User: What surface does this nanobody cover on its target, a Mor transcription activator family protein from Alistipes?

Target sequence: MTARRKELLRFLLSETEGLGRVAAFERLFELGAVDACACGRAAIRAEVERLVRRGTGRCEAMEAAAIRFGCSYSKVRNIIYYKPKN

Starting nanobody: QVQLVESGGGLVQAGDSLRLSCAASGLTHPIDYMGWFRQAPGREREFVASINSDGFGLYGTDSVKGRFAISRDNAKNTMYLQMNSLKPEDTAVYYCAALVRISSDYQELYWGQGTQVTVSS

Modelled complex:
Amino acid sequence: MTARRKELLRFLLSETEGLGRVAAFERLFELGAVDACACGRAAIRAEVERLVRRGTGRCEAMEAAAIRFGCSYSKVRNIIYYKPKN
Amino acid sequence: QVQLVESGGGLVQAGDSLRLSCAASGLTHPIDYMGWFRQAPGREREFVASINSDGFGLYGTDSVKGRFAISRDNAKNTMYLQMNSLKPEDTAVYYCAALVRISSDYQELYWGQGTQVTVSS
């Protein structure tokens, strides 16, 4: 963990001191310290992998993630098989 | 044998409203999420809206969010889609889907047969 990352962690801990767990995460979103788009992509990847690990077919798992997180199947597929722009 | 049955589709003119219903039967487990997808000929299936068991809805685009409203009656295991200010581009077969909770970290996905919505100009 870099020295800069340690100072950022101290900041986040300070900003959430004394808050319940839900309130702490709400505060982090409010600060912009959690990127909602990146969080949404991570949640979709985790959900698809969770379902596949439990035996769900990959296409069905992507459809389930689309329903749960409110996006198109095409968007879920792009997230799973992401290709960076050049 | 879970079944989802859509109703309320039809032929309407641009600017009209329709209310779609999706009734679930044969449930032995609660439904975590319900949603609507639509598919026009030659297009990929498109997410329209979904709703969790607490009644919080998610919408696919800002245009749909401003015109469509999703709701749910947990006692009847029925979901509704109110579609206002319909446009010809809303023409599609609308499919109901449900994620039925089998265990704490596994849901099973079920689909309805679809209901046609046709919006003429």

Advisor: It covers a largely helical patch running from the target's Arg50 to Ser74. Leu51, Ala64, Ala66, Ile67 and Phe69 offer nonpolar surface, among positive Arg50, Arg54 and Arg68 and negative Glu60 and Glu63. All structures and binding changes here are computed predictions, with nothing measured in a lab. Numbering is sequential along each chain, without an antibody scheme, and each mutant is built on and compared with the working design, the best so far.

User: The binder's Ala97, in CDR3, just grazes the target's Ile67. What does Ala97Glu do?

Advisor: It is predicted to weaken binding greatly. The mutant has no reliable placement on the target, probably because glutamate brings bulk and charge against a nonpolar side chain.

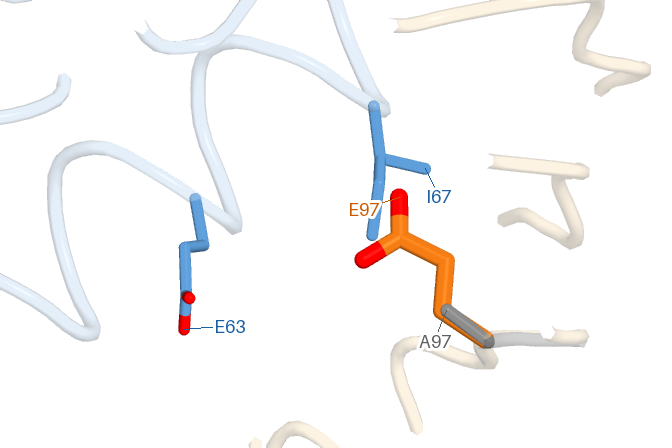
Ala97Glu is laid onto the earlier design's pose near Glu63 and Ile67, with the old side chain gray, the new one orange and target residues blue. Only one of the repeated predictions is pictured each time, with dashes for its possible hydrogen bonds; the discussion ignores those that don't recur across predictions.

User: Ser103 in CDR3 brushes the target's Arg54. How about Ser103Tyr?

Advisor: The ranking is about the same, so serine stays. Tyrosine also only brushes Arg54, suggesting that its ring finds little to rest on.

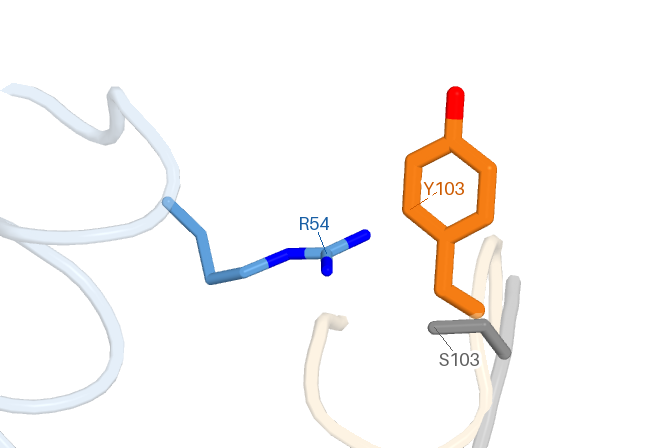
Ser103Tyr is shown beside the target's Arg54.

User: Tyr106 in CDR3 lies against the target's Leu51 and Arg54. What happens with Tyr106His?

Advisor: Predicted binding hardly changes, and tyrosine is kept. Histidine holds on to Arg54 but loses Leu51, so that second contact seems dispensable here.

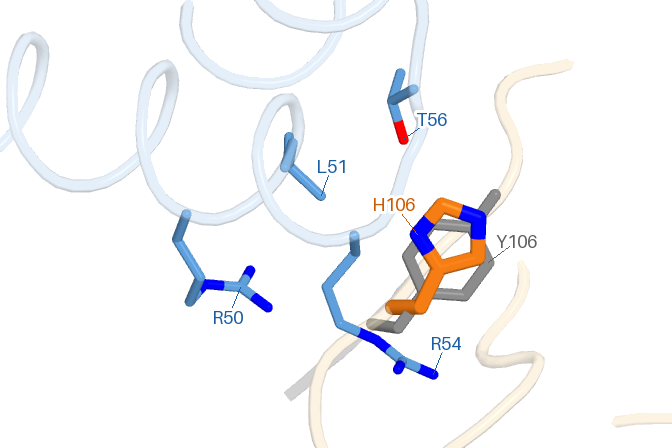
Tyr106His is shown with the target's Arg50, Leu51, Arg54 and Thr56.

User: Gly57 in CDR2 makes no lasting contact with the target. And Gly57Pro?

Advisor: It ranks about level and is not adopted. Proline makes no lasting contact either, and the loop apparently tolerates its stiffer backbone.

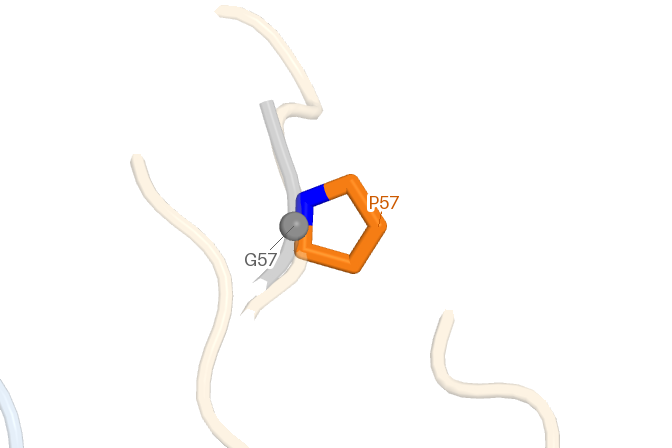
Gly57Pro is shown with no target residue close enough to draw.

User: Tyr33 in CDR1 rests against the target's Arg68 and hydrogen-bonds to it. What about Tyr33Gln?

Advisor: This mutant ranks lower, and its position on the target is uncertain. Glutamine can form hydrogen bonds, but it lacks the aromatic face that likely supports arginine's flat, charged end.

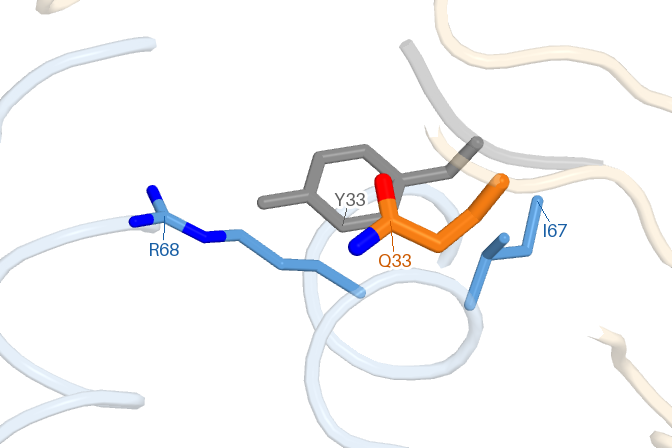
Tyr33Gln is shown near the target's Ile67 and Arg68.

User: Suppose Tyr33Asp, Leu58Gln and Leu109Tyr come together. Tyr33 meets the target's Arg68, Leu58 in CDR2 covers Phe69 and Gly70, and Leu109 in CDR3 lies along Glu60 and Glu63.

Advisor: The combination is predicted to diminish binding, and it yields no dependable complex. Losing the ring at 33, making 58 polar or enlarging 109 could each contribute, but their effects cannot be separated.

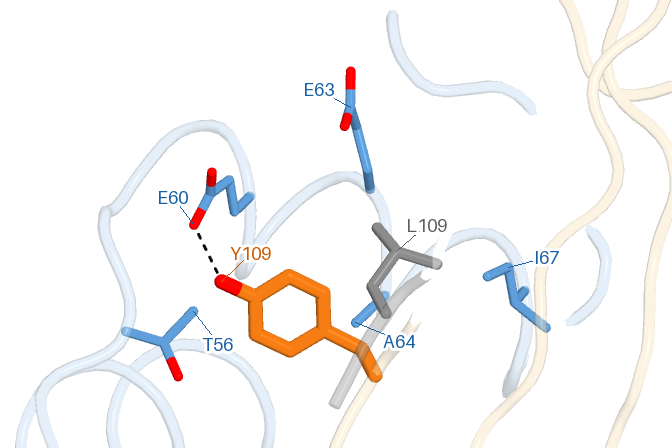
Leu109Tyr is shown with the target's Thr56, Glu60, Glu63, Ala64 and Ile67.

User: What of Ser50Arg, Leu58Tyr and Asp105Ser? The binder's Ser50, in CDR2, touches the target's Ile67 and hydrogen-bonds to its backbone, and Leu58 covers Phe69 and Gly70. Asp105 in CDR3 has a salt bridge to Arg54 and a backbone hydrogen bond to Arg50.

Advisor: Together they rank worse, with no trustworthy arrangement of the two proteins. Larger residues at 50 and 58 may crowd the interface, and serine cannot form a salt bridge, though none can be blamed individually.

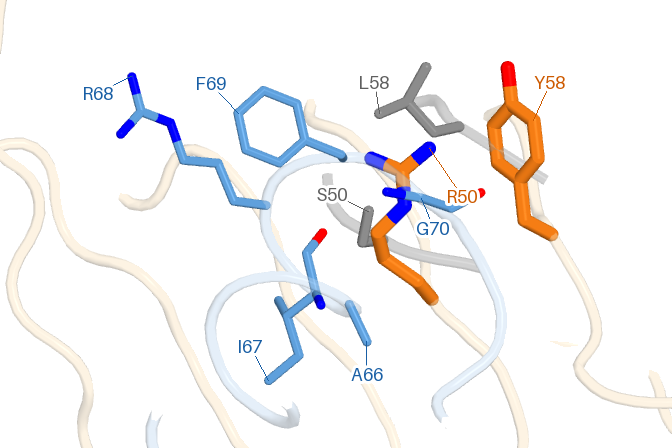
Ser50Arg and Leu58Tyr are shown along the target's Ala66, Ile67, Arg68, Phe69 and Gly70.

User: How does Tyr33Leu fare, given tyrosine's packing and hydrogen bond with the target's Arg68?

Advisor: Leucine is predicted to weaken binding and leaves the docking unresolved. With both glutamine and leucine falling short, neither polarity nor greasiness alone seems to replace the ring.

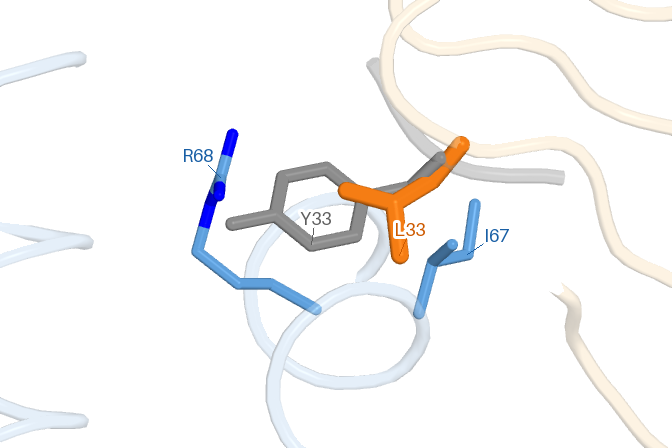
Tyr33Leu is shown near the target's Ile67 and Arg68.

User: Leu99 in CDR3 sits against the target's Ala64 and Ile67. What does Leu99Phe give?

Advisor: It gives a lower ranking and no settled binding position. Phenylalanine is also nonpolar, so the likely problem is fitting a broad, rigid ring against this helix.

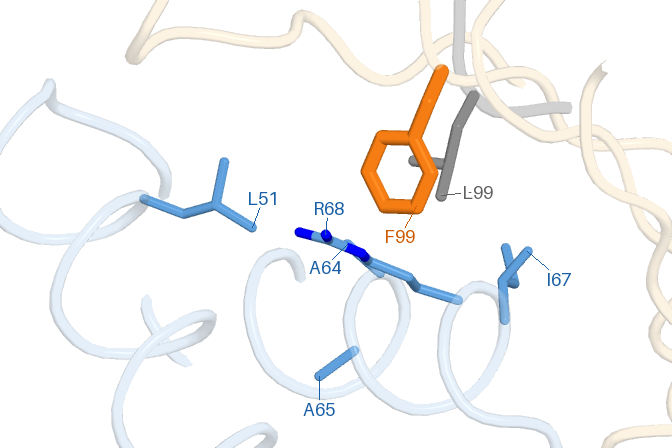
Leu99Phe is shown among the target's Leu51, Ala64, Ala65, Ile67 and Arg68.

User: Gln107 in CDR3 hydrogen-bonds to the target's Arg50. What about Gln107Asp?

Advisor: The mutant ranks worse and cannot be placed with confidence. Although aspartate can pair with arginine, it is shorter than glutamine, and its charge may be unwelcome near the target's Leu51 or Glu47. None of the mutations so far is carried forward.

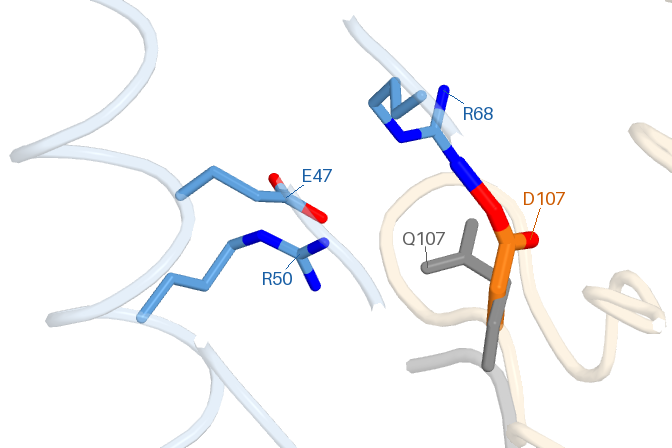
Gln107Asp is shown with the target's Glu47, Arg50 and Arg68.

User: Take Ser104Thr, Glu108Arg and Leu109Val, all in CDR3. Ser104 and Glu108 have no lasting target contacts, while Leu109 lies along Glu60 and Glu63.

Advisor: This set is predicted to boost binding, and all three enter the working design. Arg108 forms a salt bridge with the target's Glu60. Val109 makes a backbone hydrogen bond to Glu60 and nestles against Glu60, Glu63, Ala64 and Ile67, while Thr104 has no steady partner.

Elsewhere, the binder's Tyr106 gains contact with Thr56, its Ser50 and Leu99 stop packing against Ile67, and Asp105 loses its backbone bond to the target's Arg50. Reversing a charge near Glu60 and letting a smaller side chain sit closer are plausible explanations, but no mutation is isolated.

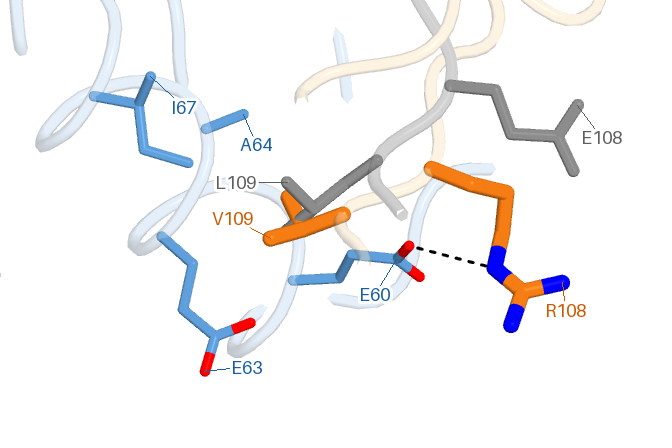
Leu109Val and Glu108Arg are shown with the target's Glu60, Glu63, Ala64 and Ile67.

User: Then Ser50Tyr, Asp105Trp and Tyr106Leu? Ser50 bonds to the backbone of the target's Ile67, Asp105 touches Arg54 and forms a salt bridge with it, and Tyr106 now covers Gly55 and Thr56.

Advisor: That mutant ranks far lower and is set aside. No credible complex emerges. Two small polar residues become large aromatics, which may cause crowding and removes the salt bridge, but each mutation's share is unknown.

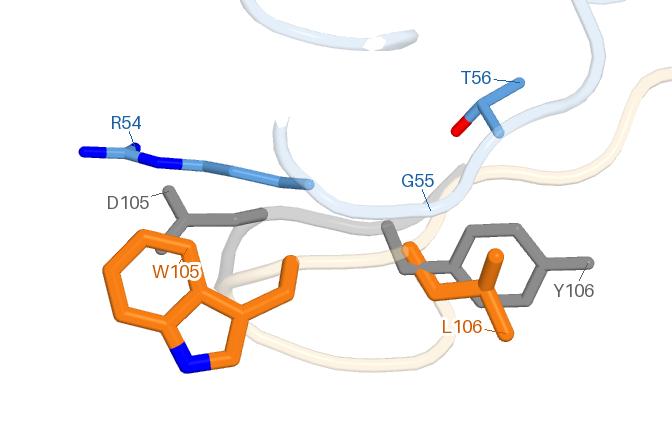
Asp105Trp and Tyr106Leu are laid onto the earlier design's pose near the target's Arg54, Gly55 and Thr56.

User: Leu99 now rests only on the target's Ala64. What does Leu99Ile do?

Advisor: It is predicted to strengthen binding and joins the working design. Ile99 reaches both Ala64 and Ile67. The binder's Ser50 regains its packing with Ile67 and Gln107 adds a backbone hydrogen bond to Thr56, although Val109 loses Ile67. Isoleucine is the same size as leucine but branches nearer the backbone, a shape that seems to suit this helix better.

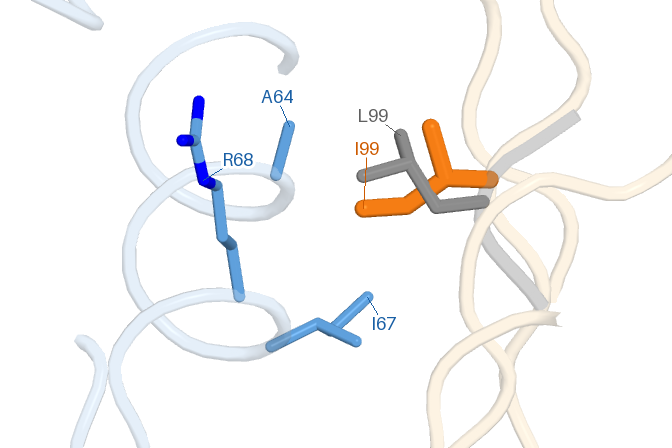
Leu99Ile is shown with the target's Ala64, Ile67 and Arg68.

User: With Ile99 against the target's Ala64 and Ile67, what about Ile99Tyr?

Advisor: Tyrosine ranks far worse, so isoleucine stays. The predictions find no convincing fit. As with phenylalanine, an aromatic ring is probably too bulky here.

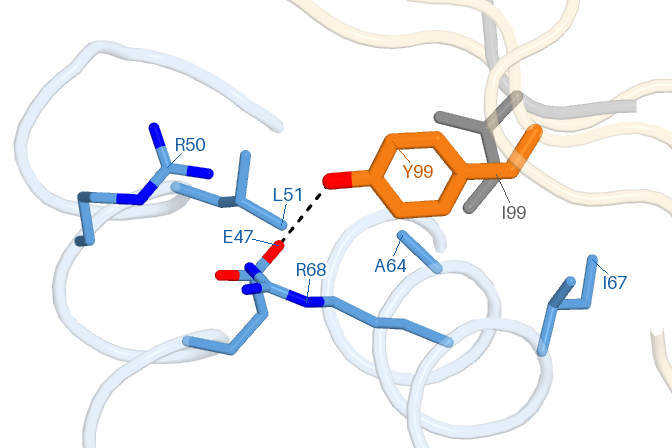
Ile99Tyr is shown among the target's Glu47, Arg50, Leu51, Ala64, Ile67 and Arg68.

User: Leu58 currently leans on the target's Phe69. How does Leu58Phe compare?

Advisor: It is predicted to diminish binding sharply and is dropped. Phe58 loses Phe69 and only skims Arg68 and Gly70, while the binder's Asp105 stops packing against the target's Arg50. The ring apparently cannot settle where leucine does, and it may shift the wider interface.

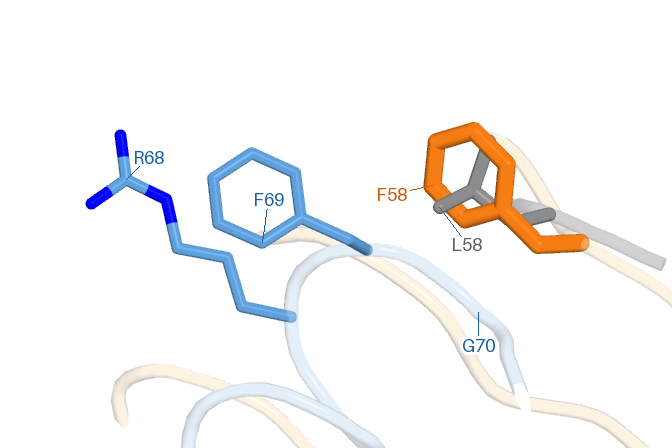
Leu58Phe is shown beside the target's Arg68, Phe69 and Gly70.

User: Gln107 now touches the target's Leu51 and bonds to Thr56 through its backbone. What happens with Gln107Val?

Advisor: Valine ranks higher and becomes part of the working design. It keeps the same two interactions, so the contacts alone do not explain the gain. A compact nonpolar side chain may suit Leu51 better or steady the loop, which would also fit aspartate's earlier result.

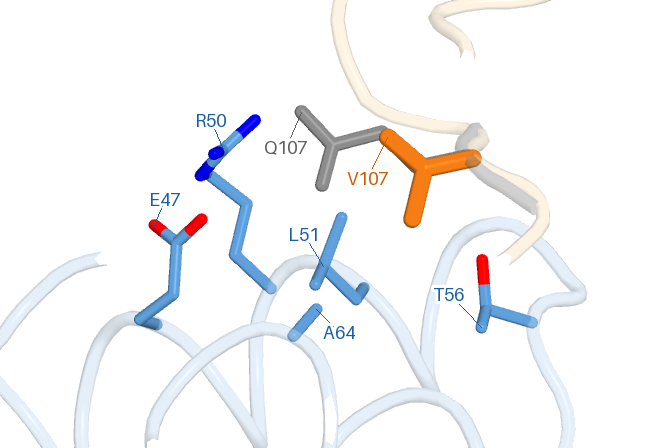
Gln107Val is shown with the target's Glu47, Arg50, Leu51, Thr56 and Ala64.

User: Val109 lies against the target's Glu60, Glu63 and Ala64, with a backbone hydrogen bond to Glu60. And Val109Asn?

Advisor: Asparagine is predicted to weaken binding, so valine remains. Asn109 keeps the backbone bond and adds hydrogen bonds to Glu63 and the backbone of Glu60, but loses its packing with Glu63. Those bonds may not repay the cost of pulling a polar group out of water and giving up nonpolar contact.

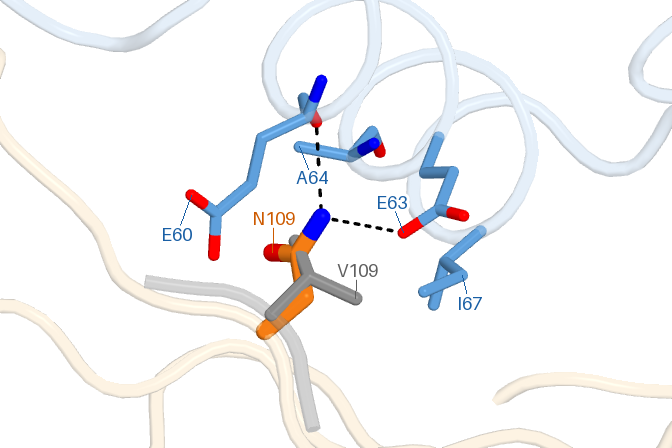
Val109Asn is shown with the target's Glu60, Glu63, Ala64 and Ile67.

User: Tyr33 still rests on the target's Arg68 and hydrogen-bonds to it. What does Tyr33Trp do?

Advisor: The ranking is essentially unchanged, and tyrosine is retained. Tryptophan lies against Arg68 without the hydrogen bond. Taken with glutamine and leucine, this suggests that the aromatic face matters more than the bond.

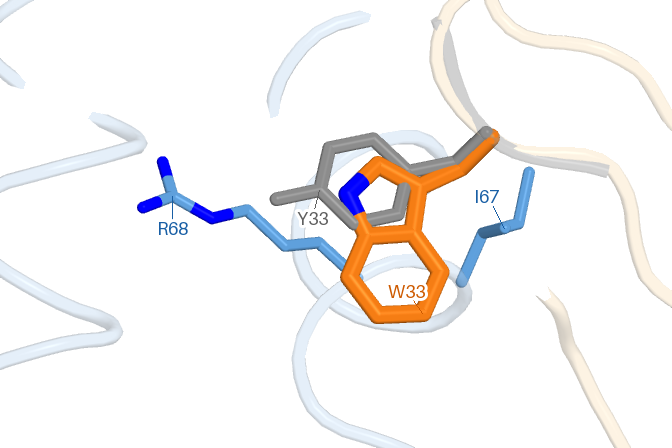
Tyr33Trp is shown near the target's Ile67 and Arg68.

User: Which design ranks best overall?

Advisor: The one carrying Leu99Ile, Ser104Thr, Gln107Val, Glu108Arg and Leu109Val, all in CDR3. It ranks far higher than the starting nanobody, though its predicted interface is only moderately confident.

Final sequence: QVQLVESGGGLVQAGDSLRLSCAASGLTHPIDYMGWFRQAPGREREFVASINSDGFGLYGTDSVKGRFAISRDNAKNTMYLQMNSLKPEDTAVYYCAAIVRISTDYVRVYWGQGTQVTVSS

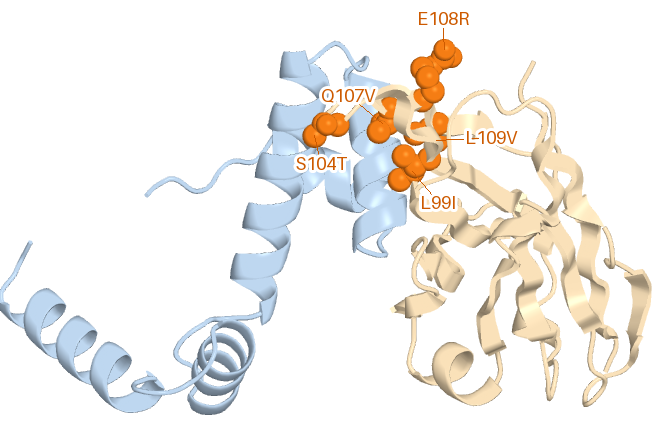
The whole final complex has the target in pale blue and the binder in pale orange, with side chains that differ from the start as orange spheres.

User: So what does this target want from a binder?

Advisor: The predictions favor compact nonpolar side chains against its helices: Ala97 at the target's Ile67, Ile99 at Ala64 and Ile67, Val107 at Leu51, and Val109 along Glu60, Glu63 and Ala64. They also favor leucine at binder position 58, against Phe69, and an aromatic ring at 33, against Arg68.

Around these, the binder's Asp105 pairs with the target's Arg50 and Arg54, Arg108 pairs with Glu60, and Ser50 bonds to the backbone of Ile67, though these three positions are only ever changed in combinations. Framework residues Phe37, Glu44, Phe47 and Trp111 also meet the target but are never varied. Positions 57, 103 and 106 each tolerate the single substitution tried.

The predictions argue against acidic residues at 97 or 107, aromatic rings at 99, phenylalanine at 58, losing the ring at 33, and trading valine's packing at 109 for extra hydrogen bonds.